# Changing an antibody against a helix-turn-helix protein

The target is a helix-turn-helix domain-containing protein from Alicyclobacillaceae.

Target sequence: MTDELLDFKQAAEFLRVSDKVLMKLLQEENVPARKIGNQWRFSKQALINWIAEGNSRDYTKKMRDDT

Starting antibody Fv, numbered sequentially along each chain: VH: QVQLQESGPGLVKPSETLSVTCTVSGGSIISRNAYWGWIRQPPGKGLEWIGSIFLFLDADYNPSLKSRVTISVDTSKNQFSLKLSSVTAADTAVYYCARIGLVVVYTSKPEITTPIDHWGQGTLVTVSS VL: DIQMTQSPSTLSASVGDSVTITCRASQSISSYLAWYQQKPGKAPKLLIYKASILHSGVPSRFSGSGSGTEFTLTISSLQPDDFATYYCQQDYSSPYTFGQGTKLEIK

All structures and binding effects described here are computed predictions, not laboratory measurements.

## 1. Heavy-chain Phe56Asp

Heavy-chain Phe56Asp, in CDR-H2, leaves predicted binding about the same, so the starting design remains the incumbent, the best so far. The phenylalanine only grazes target Glu28, and the aspartate makes no lasting contact, which suggests that the ring contributes little.

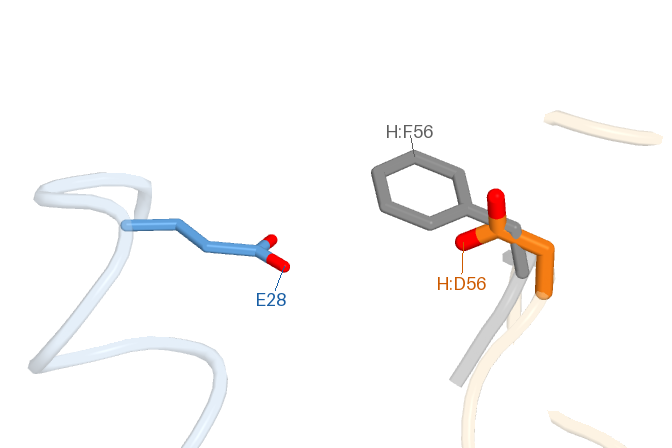
Heavy-chain Phe56Asp near target Glu28, with the old side chain gray, the new one orange and target residues blue. Throughout, dashed lines are the polar contacts of just the one model drawn; only those that persist from model to model count as bonds in the text.

## 2. Heavy-chain Ile30Leu and Ala59Pro

Heavy-chain Ile30Leu in CDR-H1 and Ala59Pro in CDR-H2 give a better predicted binder, and both are carried forward. Neither position holds a steady target contact before or after. However, heavy-chain Ser31 and Tyr35 gain hydrogen bonds to the backbone of target Gly54 and Leu15, respectively. The benefit may come indirectly, through loop shape.

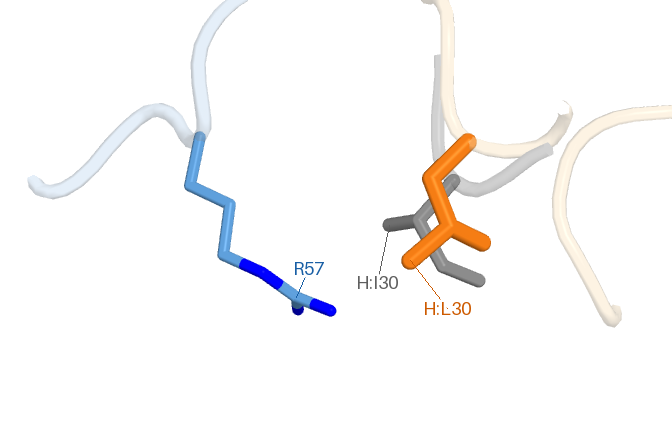
Heavy-chain Ile30Leu, shown with target Arg57.

## 3. Heavy-chain Leu30Val and Asp58Arg

With heavy-chain Leu30Val and Asp58Arg, the design is a poorer predicted binder. Position 30 stays out of contact, but Asp58 in CDR-H2 gives up salt bridges to target Lys20 and Lys24. The arginine puts positive charge beside Lys20, and the antibody shifts on the target. Repulsion is a plausible cause, though the two changes are not separated.

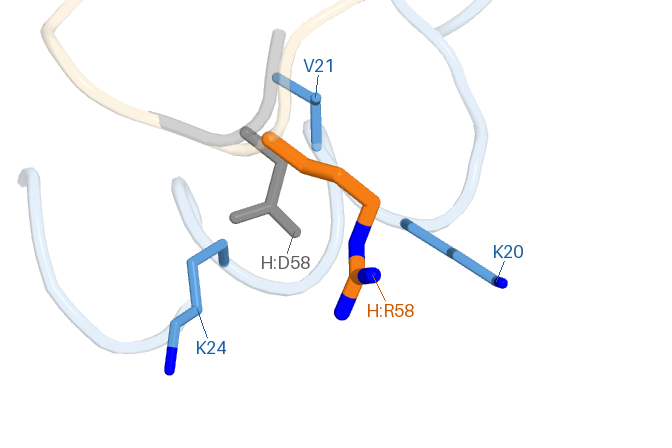
Heavy-chain Asp58Arg with target Lys20, Val21 and Lys24.

## 4. Heavy-chain Leu57Pro

Heavy-chain Leu57Pro makes a far poorer predicted binder. In the incumbent, this CDR-H2 leucine rests against Val21, Lys24 and Leu25 on a target helix; with proline, no binding arrangement is confidently predicted. Proline has less nonpolar reach and restricts the backbone, and either could undo the fit.

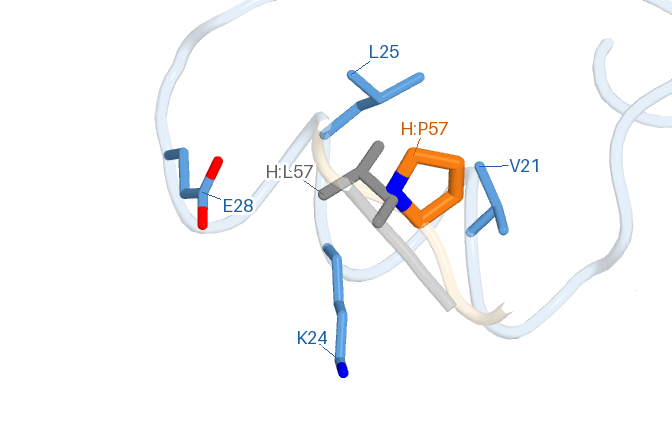
Heavy-chain Leu57Pro laid onto the incumbent's pose, with target Val21, Lys24, Leu25 and Glu28.

## 5. Heavy-chain Leu57Ile and light-chain Tyr32Glu

Pairing heavy-chain Leu57Ile with light-chain Tyr32Glu yields a poorer predicted binder. Isoleucine keeps the leucine's partners, while the CDR-L1 glutamate replaces ring packing against target Arg16 with a salt bridge. Elsewhere, the hydrogen bonds gained in step 2 disappear, as does the salt bridge from heavy-chain Asp58 to target Lys20. A new charge pair does not guarantee a net gain.

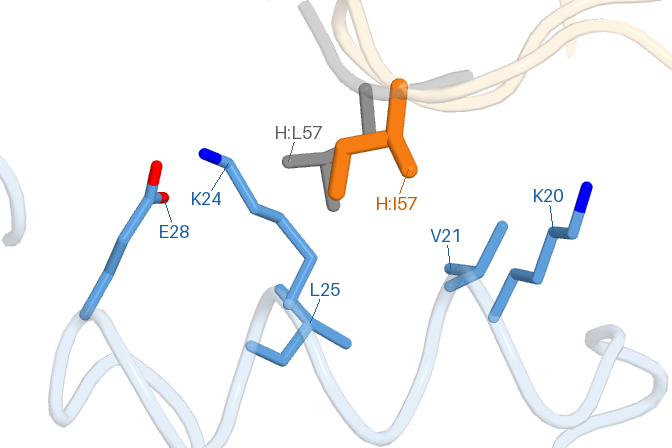
Heavy-chain Leu57Ile with target Val21, Lys24, Leu25 and nearby residues.

## 6. Heavy-chain Leu57Pro and Val104Arg

The combination of heavy-chain Leu57Pro and Val104Arg is a far poorer predicted binder. Val104 in CDR-H3 lies against target Ile48 in the incumbent, a nonpolar partner ill suited to a charge. The variant cannot be placed reliably, but proline alone has that effect, so the arginine's share is unknown.

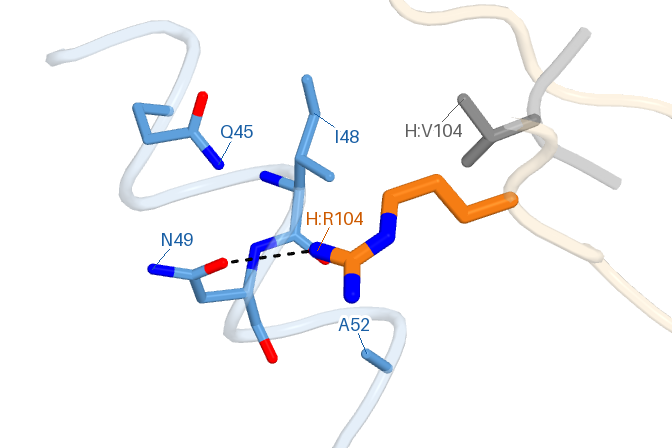
Heavy-chain Val104Arg with target Gln45, Ile48, Asn49 and Ala52.

## 7. Heavy-chain Leu30Asn, Arg32Glu and Tyr35Glu

Heavy-chain Leu30Asn, Arg32Glu and Tyr35Glu, all in CDR-H1, produce a far poorer predicted binder with no dependable placement. Leu30 has no steady contact to lose. Arg32, however, lies along target Trp50, Glu53 and Gly54, hydrogen-bonding to the Trp50 backbone and forming a salt bridge with Glu53. Tyr35 bonds to the backbone of target Leu15 and Arg16. Reversing a charge beside Glu53 and removing the ring could both be costly.

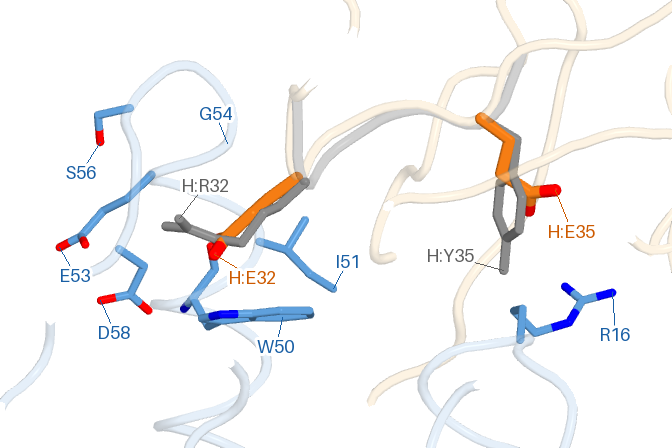
Heavy-chain Arg32Glu and Tyr35Glu laid onto the incumbent's pose, with target Arg16, Trp50, Glu53, Gly54 and nearby residues.

## 8. Heavy-chain Tyr35Leu and Tyr106Val

A poorer predicted binder results from heavy-chain Tyr35Leu and Tyr106Val, and its position on the target is uncertain. Leucine offers neither the ring nor the hydrogen-bonding hydroxyl of Tyr35. Tyr106 in CDR-H3 only brushes target Ile48, so position 35 is the likelier cause, though Tyr106 might support its own loop.

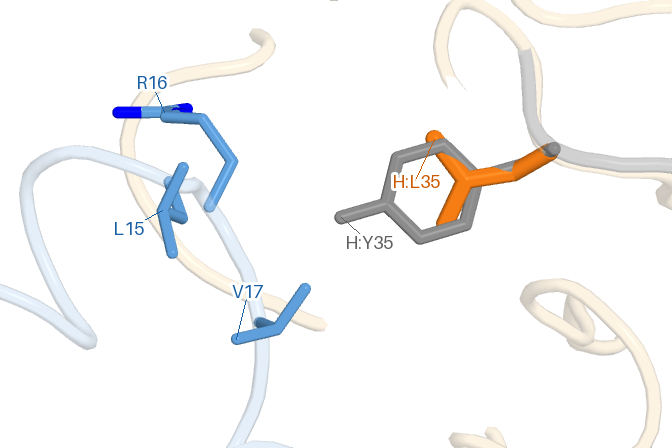
Heavy-chain Tyr35Leu with target Leu15, Arg16 and Val17.

## 9. Heavy-chain Asp58Trp

Heavy-chain Asp58Trp alone gives a poorer predicted binder. Tryptophan still touches target Lys20 and Lys24 but cannot form salt bridges, and heavy-chain Ser31 loses its bond to target Gly54. These lysines appear to favor a complementary charge over a large ring.

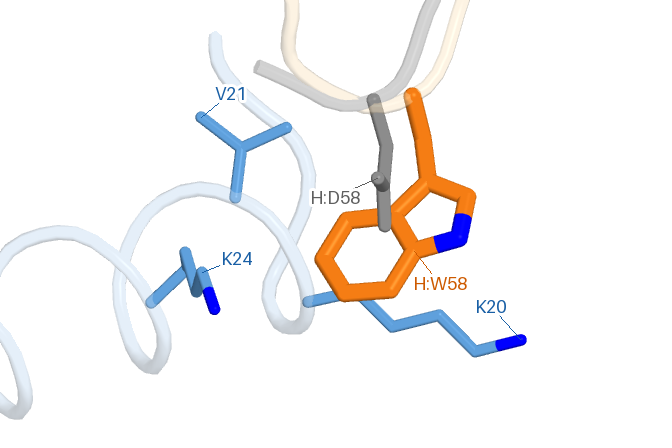
Heavy-chain Asp58Trp with target Lys20, Val21 and Lys24.

## 10. Heavy-chain Tyr35Phe

Heavy-chain Tyr35Phe is a far better predicted binder and becomes the incumbent. Without the hydroxyl, the hydrogen bonds to the backbone of target Leu15 and Arg16 vanish, and the ring instead settles against Arg16 and Val17 in a target loop. The gain comes despite other losses, including the salt bridge from heavy-chain Arg32 to target Glu53. Burying a hydroxyl means stripping away its water, and its bonds here may not repay that cost. Together with steps 7 and 8, this suggests that the ring is the useful part.

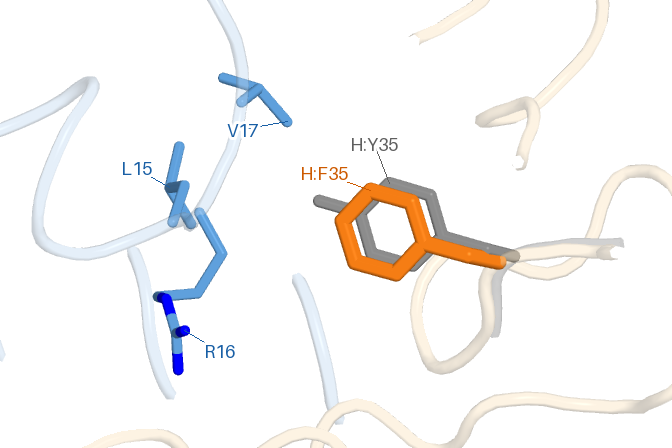
Heavy-chain Tyr35Phe with target Leu15, Arg16 and Val17.

## 11. Heavy-chain Ser31Ala, Ile112Val and Thr113Val

Heavy-chain Ser31Ala, Ile112Val and Thr113Val make a comparable predicted binder, and the incumbent stays. Alanine drops the serine's hydrogen bond to target Asn55. In CDR-H3, Val112 preserves the packing against target Phe14 and Arg16 and the backbone hydrogen bond to Arg16, which position 113 still only skims. These small changes seem tolerated together.

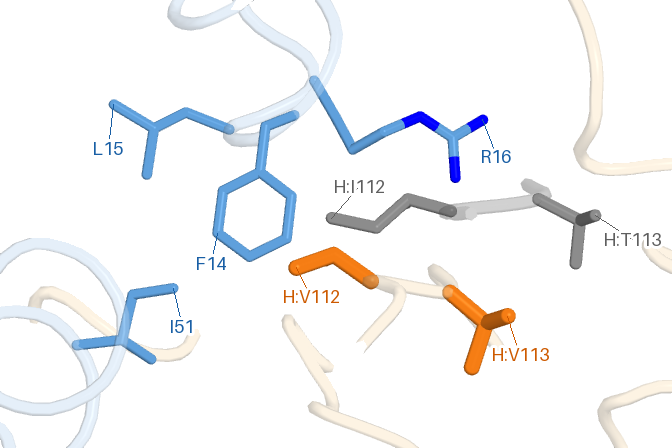
Heavy-chain Ile112Val and Thr113Val with target Phe14, Leu15, Arg16 and Ile51.

## 12. Heavy-chain Asn33Trp and Asp58Met

With heavy-chain Asn33Trp and Asp58Met comes a far poorer predicted binder. Where the CDR-H1 asparagine hardly reaches target Ile51, tryptophan bonds to its backbone and presses against Ile51 and Ala52. Methionine touches target Lys20, Val21 and Lys24 but forfeits the salt bridges. That loss echoes step 9, although the bulky tryptophan may also contribute.

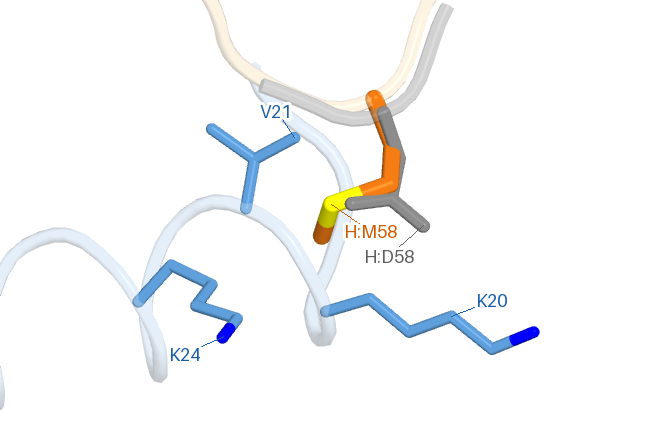
Heavy-chain Asp58Met with target Lys20, Val21 and Lys24.

## 13. Heavy-chain Thr113Asp and light-chain Tyr92Asp

Heavy-chain Thr113Asp plus light-chain Tyr92Asp makes a far poorer predicted binder. Position 113 still grazes target Arg16, and position 92 in CDR-L3 keeps its backbone hydrogen bond to it. The contacts do not explain the drop. Neither aspartate forms a salt bridge, so one possibility is the cost of partly burying unpaired charges.

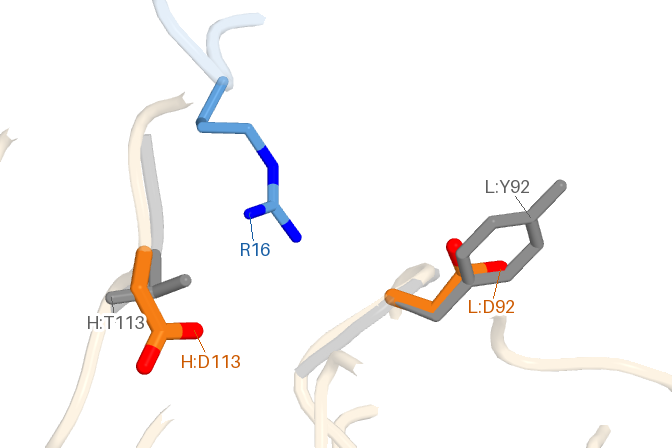
Light-chain Tyr92Asp and heavy-chain Thr113Asp around target Arg16, with the old binder laid onto the new pose.

## 14. Heavy-chain Asp58Glu and light-chain Asp91Gln

Predicted binding is essentially unchanged by heavy-chain Asp58Glu and light-chain Asp91Gln, and neither is kept. Glutamate retains the salt bridge to target Lys20, though not to Lys24, consistent with negative charge mattering here. Position 91 in CDR-L3 bonds to target Arg16 through its backbone, which glutamine can do as well.

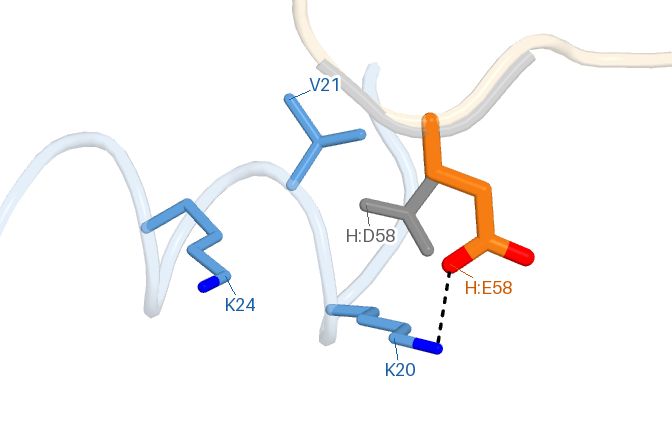
Heavy-chain Asp58Glu with target Lys20, Val21 and Lys24.

## 15. Heavy-chain Phe56Ser and Thr113Val, light-chain Ser94Thr

Heavy-chain Phe56Ser and Thr113Val with light-chain Ser94Thr give a better predicted binder, and all three enter the incumbent. Ser56 loses a glancing contact with target Glu28, Val113 still skims target Arg16, and position 94 stays out of steady contact. Nearby, heavy-chain Phe54 gains packing against target Leu25, and heavy-chain Ile112 against target Leu15. These contacts may help, but each also appears in variants that fare poorly, so the cause remains uncertain.

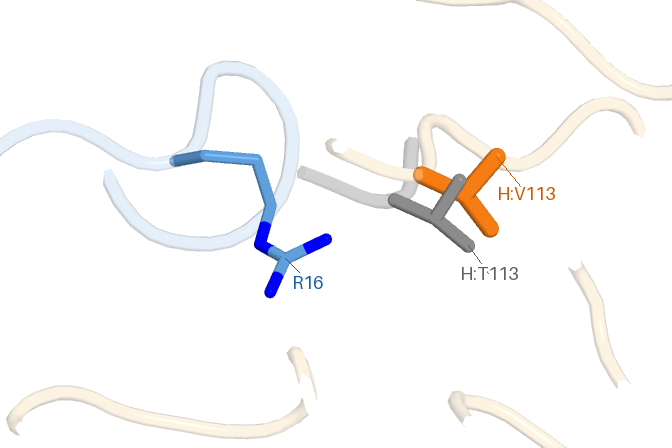
Heavy-chain Thr113Val beside target Arg16.

## 16. Heavy-chain Arg32His and Asn33Tyr, light-chain Ser93Asp

The design bearing heavy-chain Arg32His and Asn33Tyr with light-chain Ser93Asp is a far poorer predicted binder. Histidine keeps the arginine's contacts with target Trp50 and hydrogen-bonds to target Glu53. Tyr33 leans on target Gly54, previously an Arg32 partner, while Asp93 loses the serine's faint contact with target Arg16. The antibody shifts, perhaps to accommodate the new rings, but no single change can be blamed.

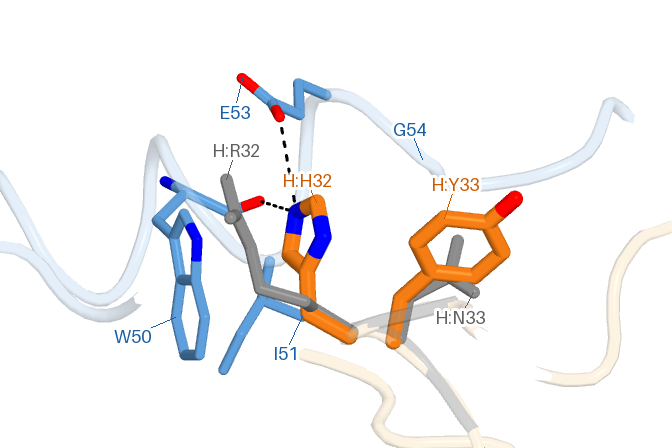
Heavy-chain Arg32His and Asn33Tyr with target Trp50, Ile51, Glu53 and Gly54, the old binder laid onto the new pose.

## 17. Heavy-chain Leu57Glu and light-chain Asp91Glu

Heavy-chain Leu57Glu and light-chain Asp91Glu give a poorer predicted binder. Glu57 still meets target Val21 and Leu25 but loses Lys24 and brings negative charge close to target Glu28, probably an unfavorable trade. Glu91 keeps its backbone bond to target Arg16, while light-chain Tyr32 and Tyr92 lose their hold on that residue.

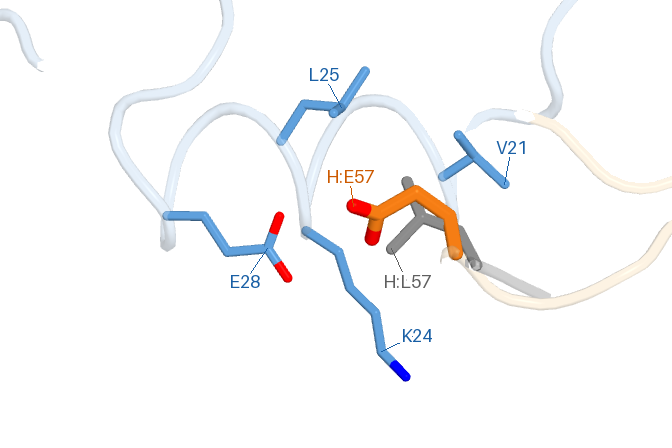
Heavy-chain Leu57Glu with target Val21, Lys24, Leu25 and Glu28.

## The resulting design and the target's preferences

The best design comes from step 15. It carries heavy-chain Ile30Leu, Tyr35Phe, Phe56Ser, Ala59Pro and Thr113Val, plus light-chain Ser94Thr. It is a far better predicted binder than the start, with a confidently modelled interface.

Final sequence: VH: QVQLQESGPGLVKPSETLSVTCTVSGGSILSRNAFWGWIRQPPGKGLEWIGSIFLSLDPDYNPSLKSRVTISVDTSKNQFSLKLSSVTAADTAVYYCARIGLVVVYTSKPEIVTPIDHWGQGTLVTVSS VL: DIQMTQSPSTLSASVGDSVTITCRASQSISSYLAWYQQKPGKAPKLLIYKASILHSGVPSRFSGSGSGTEFTLTISSLQPDDFATYYCQQDYSTPYTFGQGTKLEIK

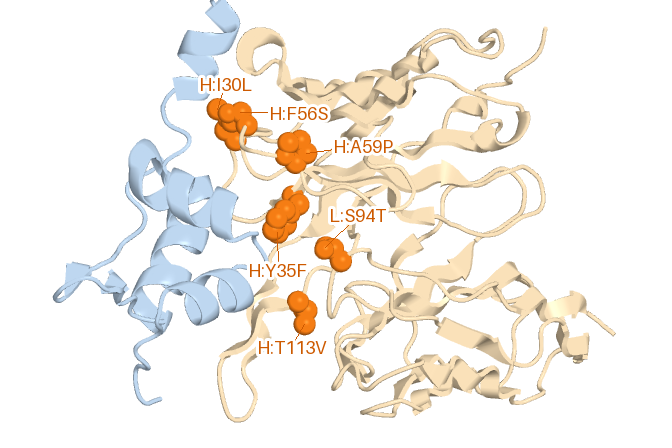
The whole final complex, target pale blue and binder pale orange, with side chains that differ from the start as orange spheres.

Around target Arg16 and Val17, the predictions favor an aromatic ring without a hydroxyl at heavy-chain 35, the only improvement traced to a single change. Target Arg16 is also held by backbone hydrogen bonds from heavy-chain Ile112 and light-chain Asp91 and Tyr92, and flanked by light-chain Tyr32 and heavy-chain Thr114. Isoleucine or valine at heavy-chain 112 covers target Phe14.

On the neighboring target helix, they favor leucine at heavy-chain 57 against Val21 and Leu25, and an acidic residue at heavy-chain 58 facing Lys20 and Lys24. The favored design also keeps heavy-chain Arg32 and Phe54 against target Trp50, and heavy-chain Val104 and Pro110 against target Ile48, though none of these is tested alone.

The predictions argue against proline at heavy-chain 57 and against losing the negative charge at heavy-chain 58. More tentatively, because the evidence comes from combined changes, they disfavor glutamate at heavy-chain 57, large rings at heavy-chain 33, replacing heavy-chain Arg32, and adding acidic side chains around target Arg16.